Shaping a nanobody against ribosomal protein uS9

The starting design is a nanobody, a single antibody domain, set against a strand-rich face of small ribosomal subunit protein uS9. All structures and binding effects described here are computed predictions, not experimental measurements.

Target sequence: MLEFTSQDVKVIHEVGGRKTSRVKVWLRFPGEGKIIVNDKPLEEYFGGRIFFHKIAKKPLELTGMLNQVDVIAQAIGGGVSAQAQALAHGISKALVALKEDWKTLLKKEGLLKRDPREKERKKYGLKRARRAPQYSKR

Starting nanobody: EVQLVESGGGVVQPGGSLRLSCVASRITYSTDAMAWYRQTPGNQRDWLATIILTVYPSYADSVKGRFTVSRDNAKNTVYLQMNSLRPEDTALYYCRDEVNEYWGQGTLVTVSS

Residues are numbered sequentially along each chain, not by an antibody numbering scheme. In the binder's CDR2 loop, Ile52 rests on target Trp26 and Ile72, and Leu53 on target Trp26 and Gln74. Binder Tyr56 lies against target Ile36, Asp39 and Ile72, hydrogen bonding to Asp39, including its backbone. From CDR1, Asp32 meets target Trp26, while Ala33 joins CDR3's Glu98 and Val99 around target Val11. In the framework, Trp47 covers target Val9, and Gln44 and Asp46 reach target Gln7.

Every change below is in the binder. Each mutant is built from and compared with the working design, the best one so far.

1. What does p.Tyr56Asn + p.Glu98Trp do? Prediction: the mutant binds much more weakly. Tyr56 had offered a broad ring to target Ile36 and Ile72 and hydrogen bonds to Asp39, while Glu98 lay against target Val11. Asparagine cannot cover the same surface, and tryptophan may be too bulky. No reliable pose emerges, so either change could be responsible.

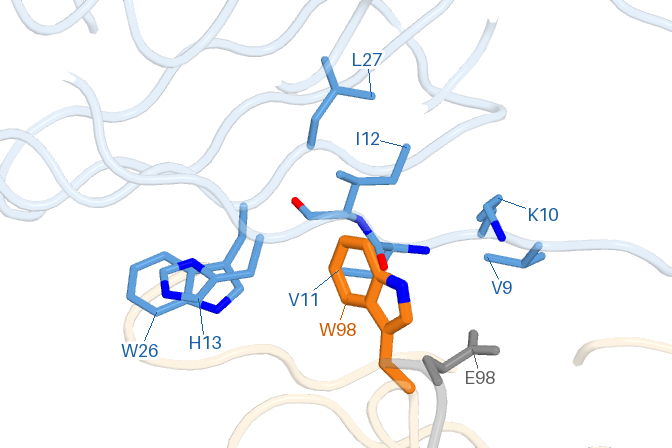
The p.Glu98Trp change, laid onto the earlier pose near target Val9, Val11 and Trp26, with the old side chain gray, the new one orange and target residues blue. In every panel, a dashed line is a polar contact in that particular model; the description keeps to bonds found in a majority of the models.

2. How does p.Tyr56Ala + p.Glu98Trp compare? Prediction: binding is much weaker than for the working design, again without a trustworthy pose. Alanine removes both the ring and the hydroxyl that faced target Ile36, Asp39 and Ile72. Since both mutants also carry Trp98, neither reveals the cost of losing Tyr56 alone.

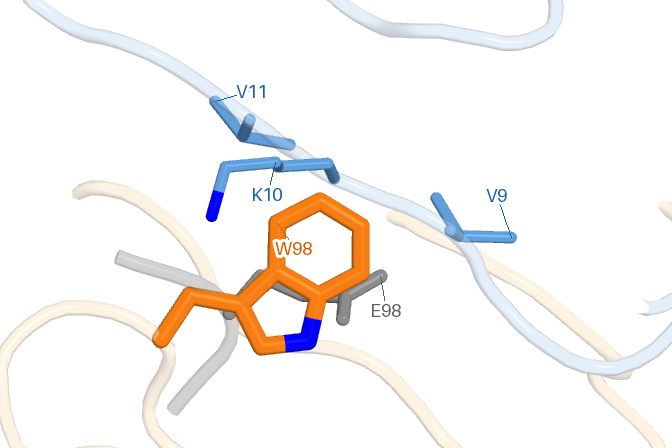
The p.Glu98Trp change, laid onto the earlier pose beside target Val9, Lys10 and Val11.

3. What happens with p.Arg96Lys + p.Val99Ala? Prediction: affinity decreases. In CDR3, Arg96 grazed target Val9 and Val99 leaned on target Val11. Lysine keeps the charge but has fewer hydrogen-bond donors, and alanine offers less nonpolar surface. Either loss might matter, but the mutant's placement is too uncertain to say.

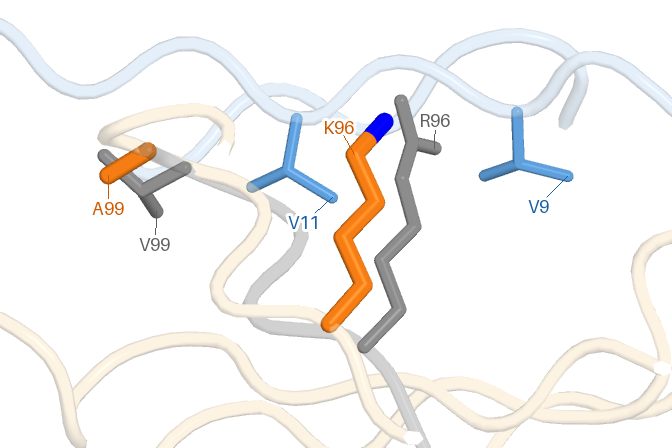
The p.Val99Ala and p.Arg96Lys changes, with target Val9 and Val11.

4. What is the effect of p.Ala33Ile + p.Arg96Ser? Prediction: this is a much poorer binder, with no dependable pose. Ala33's methyl group sat against target Val11, where a branched isoleucine may not fit. Serine, meanwhile, gives up the long arginine side chain that reached toward target Val9.

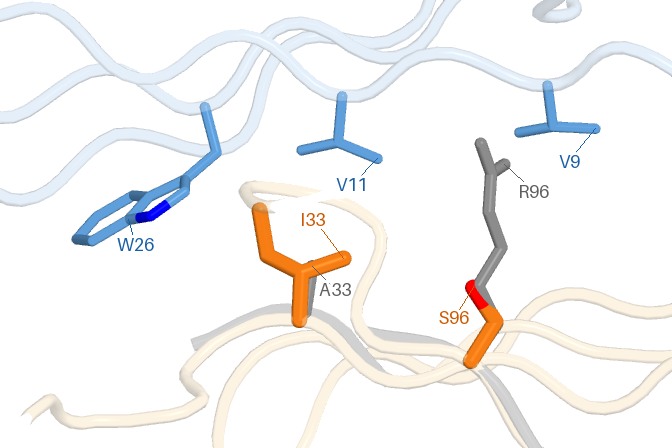
The p.Ala33Ile and p.Arg96Ser changes, laid onto the earlier pose by target Val9, Val11 and Trp26.

5. Does p.Glu101Asp make a difference? Prediction: affinity is essentially unchanged. Glu101, in CDR3, only brushed target Lys10, and the shorter aspartate keeps the charge but has no lasting contact. Elsewhere, binder Tyr56 loses its hydrogen bond to the backbone of target Asp39, at no evident cost. The starting design remains the working design.

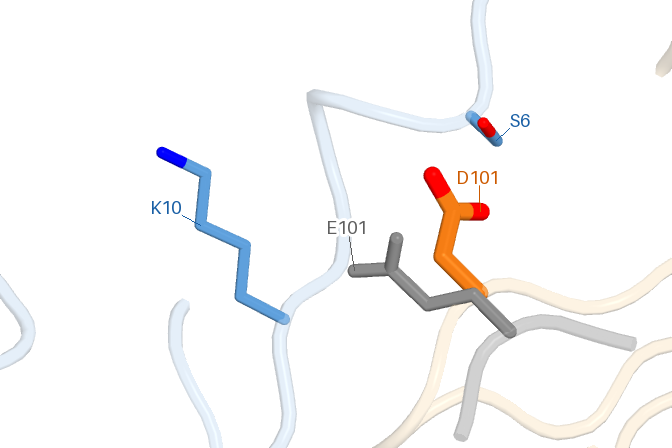
The p.Glu101Asp change, with target Ser6 and Lys10.

6. What follows from p.Ala33Lys + p.Val99Pro? Prediction: the mutant binds far more weakly and cannot be placed with confidence. Both original residues touched target Val11. Lysine brings a long, charged side chain to that nonpolar spot, and proline restricts the CDR3 backbone, so either could plausibly disturb the fit.

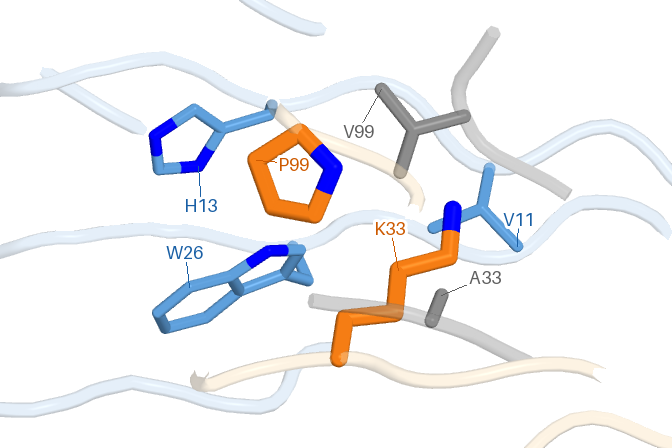
The p.Ala33Lys and p.Val99Pro changes, with target Val11, His13 and Trp26.

7. How does p.Tyr29Asp + p.Glu101Asp fare? Prediction: binding is stronger, and this becomes the working design. Position 29, in CDR1, has no steady contact with the target as either residue, and Asp101 again loses the light touch on target Lys10. Because p.Glu101Asp alone was neutral, the gain seems to need Asp29, by itself or in combination. The contacts do not explain it.

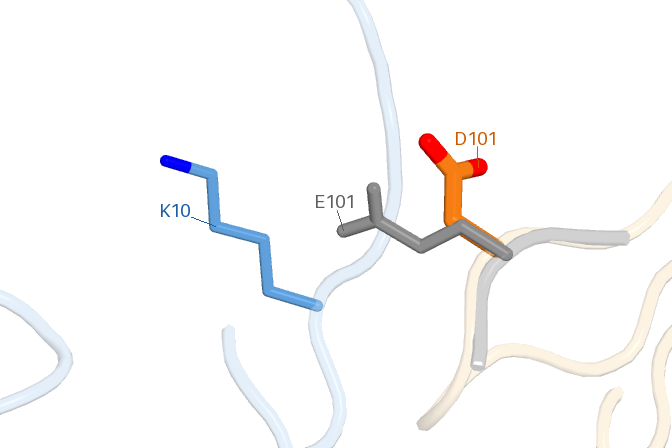
The p.Glu101Asp change, with target Lys10.

8. What does p.Glu98Asp do? Prediction: affinity decreases sharply, and no convincing pose remains. In the working design, Glu98 lies against target Val9 and Val11. Aspartate has the same charge but is one methylene shorter, so charge alone is not enough. Together with the Trp98 mutants, this suggests that the site suits a slender side chain of glutamate's length.

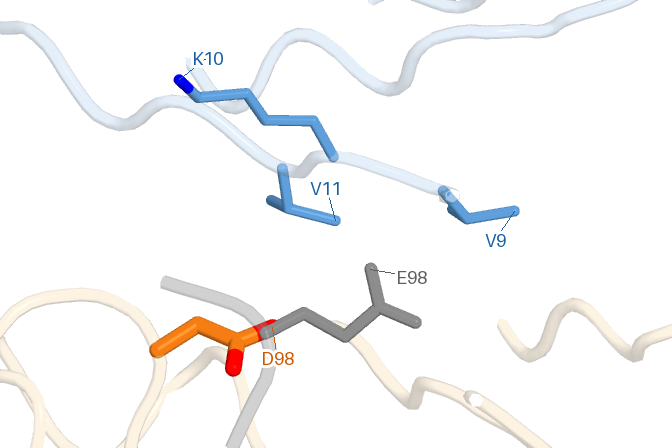
The p.Glu98Asp change, with target Val9, Lys10 and Val11.

9. What about p.Asp32Glu + p.Val55Ser? Prediction: the mutant binds more tightly, and both changes are carried forward. Glu32 still rests on target Trp26, though without the hydrogen bond Asp32 made to it in the working design. In CDR2, Val55 skimmed target Asp39, whereas Ser55 has no steady partner. The nanobody shifts: Ile52 gains contact with target Val11 and Arg28, and the Tyr56 backbone hydrogen bonds to Arg28. In exchange, binder Arg96 loses a hydrogen bond to the target Val9 backbone, and Val99 leaves Val11. The benefit may come from this reseating.

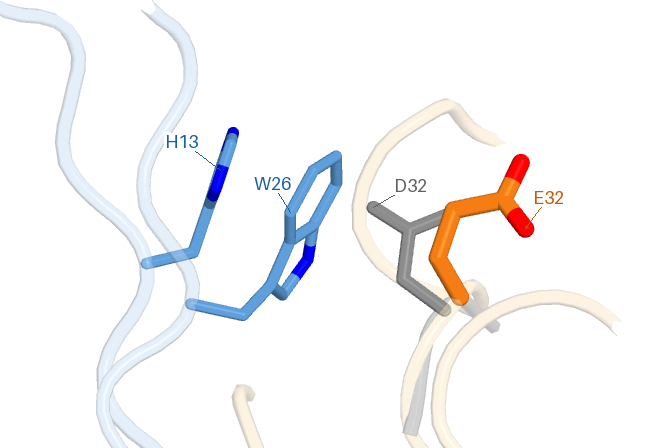
The p.Asp32Glu change, with target His13 and Trp26.

10. Where does p.Glu32Phe + p.Ile52Val lead? Prediction: binding is about the same, and the working design stays. Phenylalanine sits on target Trp26 as glutamate did. The smaller Val52 keeps target Trp26 and Ile72 but no longer reaches Val11 or Arg28, while binder Asp29 gains a hydrogen bond to target His13. Both changes may be tolerated, or their effects may cancel.

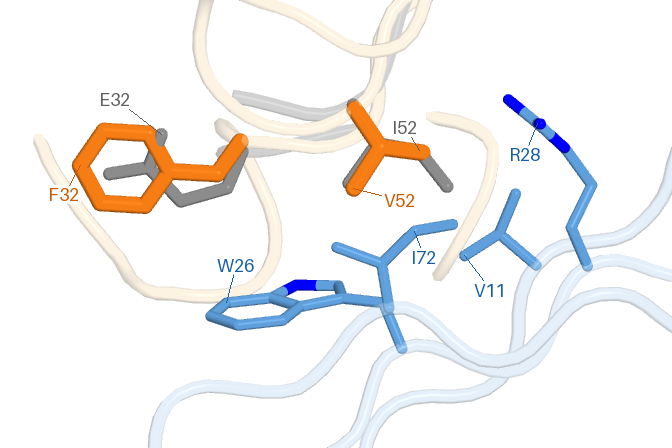
The p.Ile52Val and p.Glu32Phe changes, with target Val11, Trp26, Arg28 and Ile72.

11. What happens with p.Ser55Val? Prediction: affinity decreases. The restored valine grazes target Asp39, the pose moves, and the binder's Tyr56 backbone loses its hydrogen bond to target Arg28. This single change shows that the model prefers serine here, perhaps because a small polar group is a better neighbour for aspartate than a branched hydrocarbon is.

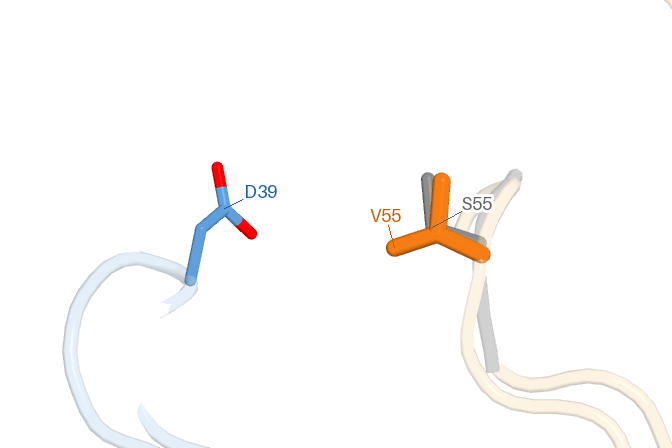
The p.Ser55Val change, with target Asp39.

12. How does p.Ile52Ala + p.Tyr56Asp turn out? Prediction: it is a far poorer binder, with no credible pose. Ile52 spanned target Val11, Trp26, Arg28 and Ile72, while Tyr56 covered Ile36 and Ile72 and hydrogen bonded to Arg28 and Asp39. The pair removes much of CDR2's nonpolar surface and may put a negative charge close to target Asp39. The two effects cannot be separated.

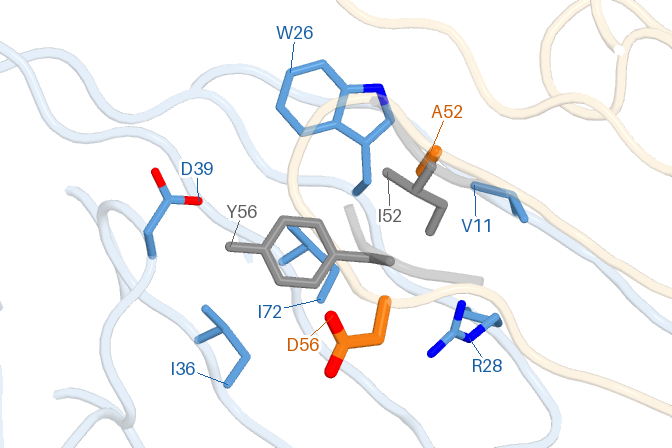
The p.Tyr56Asp and p.Ile52Ala changes, laid onto the earlier pose with target Trp26, Arg28, Asp39 and Ile72.

13. What is the result of p.Thr50Tyr + p.Pro57Tyr? Prediction: binding is weaker. In CDR2, Thr50 lightly touched target Val9 and Val11, and Pro57 target Arg28. Tyr50 now lies against Arg28, while Tyr57 finds no stable contact. The pose shifts, and although binder Val99 regains target Val11, Trp47 loses Val9 and Ile52 loses Val11 and Arg28. The added bulk may displace more useful packing than it supplies.

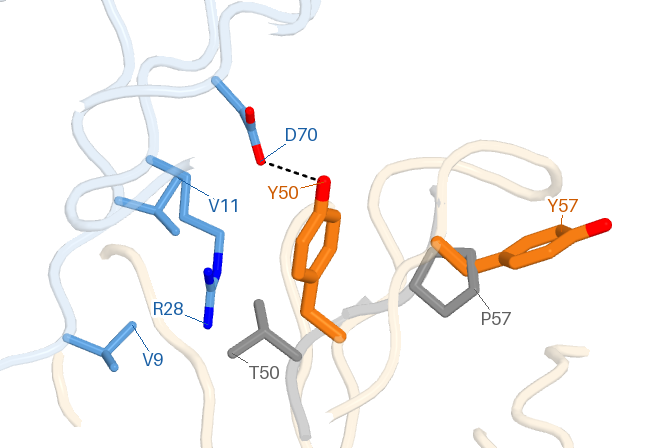
The p.Thr50Tyr and p.Pro57Tyr changes, with target Val9, Val11, Arg28 and Asp70.

14. What comes of p.Leu53Tyr + p.Ser58Tyr? Prediction: the mutant binds much more weakly. Tyr53 keeps contact with target Gln74 and hydrogen bonds to it, but loses leucine's packing on Trp26. Tyr58, also in CDR2, stays against target Arg28 and trades serine's hydrogen bond to it for one to Asp70. The binder's Tyr56 backbone loses its bond to Arg28 too. The new polar contacts apparently do not repay these losses.

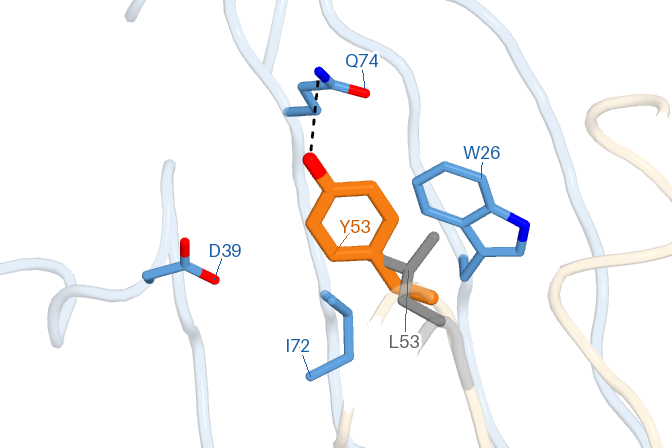
The p.Leu53Tyr change, with target Trp26, Asp39, Ile72 and Gln74.

15. Does p.Glu32Asp + p.Ser58Ala alter things? Prediction: affinity holds about level, and the working design is retained. The pose moves, but Asp32 still meets target Trp26, and Ala58 touches target Arg28 without serine's hydrogen bond. That bond seems dispensable, as does the extra length of Glu32, though the two changes could offset each other.

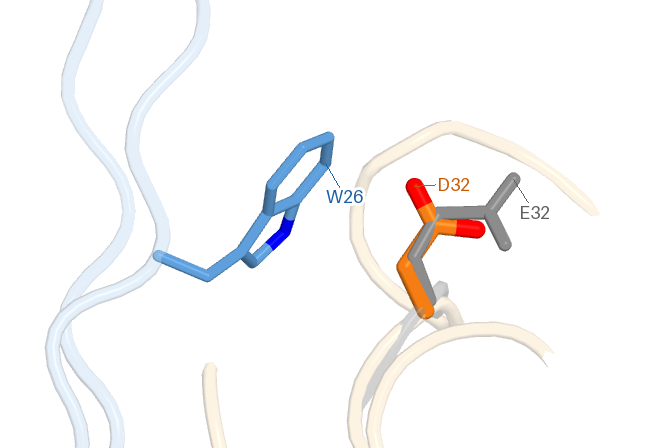
The p.Glu32Asp change, with target Trp26.

16. What does p.Ala33Met + p.Ser58Tyr do? Prediction: binding is much weaker, and the pose is unresolved. Large side chains replace small ones against target Val11 and Arg28, respectively, so crowding is a reasonable guess. Every mutant with a larger residue at 33 or tyrosine at 58 has fared badly, but always with a second change present.

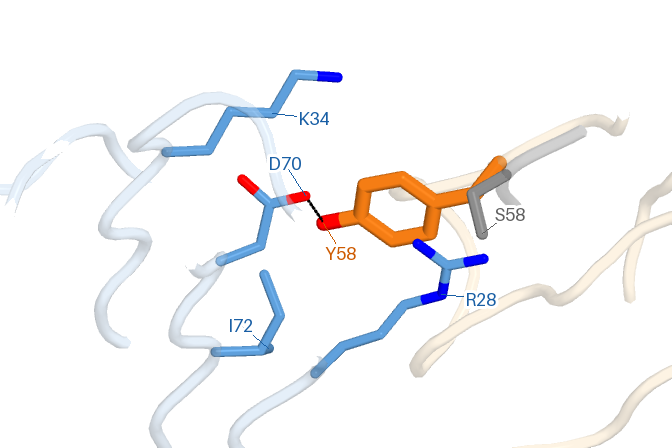
The p.Ser58Tyr change, with target Arg28, Lys34, Asp70 and Ile72.

17. How does p.Pro57Arg fare? Prediction: affinity increases greatly, and this becomes the working design. Proline grazed target Arg28, and arginine only brushes target Lys34, so direct contact hardly explains the gain. Elsewhere, binder Trp47 gains contact with target Arg28, Leu53 reaches Ile72, and Ser55 hydrogen bonds to Asp39. Binder Ile52 leaves Arg28, and Tyr56 loses its hydrogen bonds to Arg28 and Asp39. Arginine may let CDR2 settle differently, although removing proline is not necessarily enough: the Tyr57 mutant, which also carried Tyr50, was a poorer predicted binder.

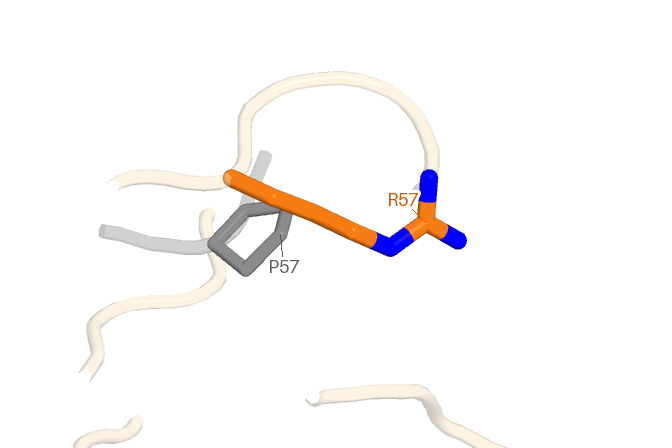
The p.Pro57Arg change, with no target residue close enough to be drawn.

The best design overall carries p.Tyr29Asp + p.Asp32Glu + p.Val55Ser + p.Pro57Arg + p.Glu101Asp. It is predicted to bind much more tightly than the starting design, and its interface is modelled with confidence.

Final nanobody: EVQLVESGGGVVQPGGSLRLSCVASRITDSTEAMAWYRQTPGNQRDWLATIILTSYRSYADSVKGRFTVSRDNAKNTVYLQMNSLRPEDTALYYCRDEVNDYWGQGTLVTVSS

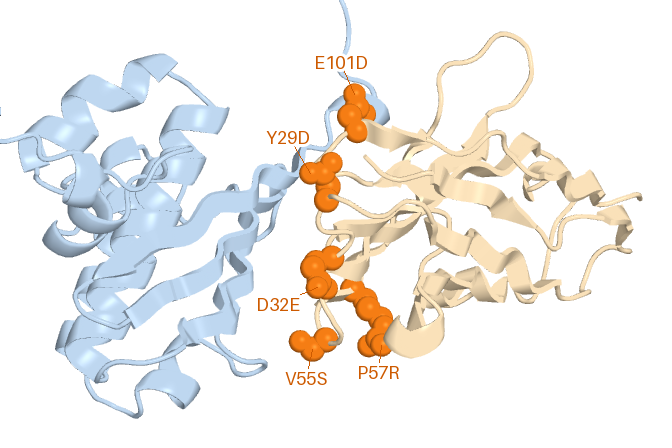
The whole final complex, with the target pale blue, the binder pale orange and side chains that differ from the start as orange spheres.

The predictions favor a binder that covers the target's exposed nonpolar residues with CDR2. Aliphatic side chains suit positions 52 and 53: Ile52 lies on target Val11, Trp26 and Ile72, and Leu53 on Trp26, Ile72 and Gln74. Binder Tyr56 spreads its ring over target Arg28, Ile36 and Ile72 and now hydrogen bonds to Asp70. Beside it, a small polar Ser55 pairs with target Asp39, and arginine is strongly preferred to proline at 57.

Around target Val9 and Val11, the predictions favor keeping the binder's small Ala33, aromatic Trp47 and full-length Glu98, along with Arg96, which hydrogen bonds to the Val9 backbone, and Val99, which touches Val11 and His13. Binder position 32, against target Trp26, appears more forgiving, and Asp29 seems helpful for reasons that remain unclear.

The clearest things to avoid are aspartate at 98 and valine at 55, each tested alone. Paired changes also argue against losing the ring at 56 or adding bulk at 33, 50, 53, 58 or 98, though they cannot assign individual blame.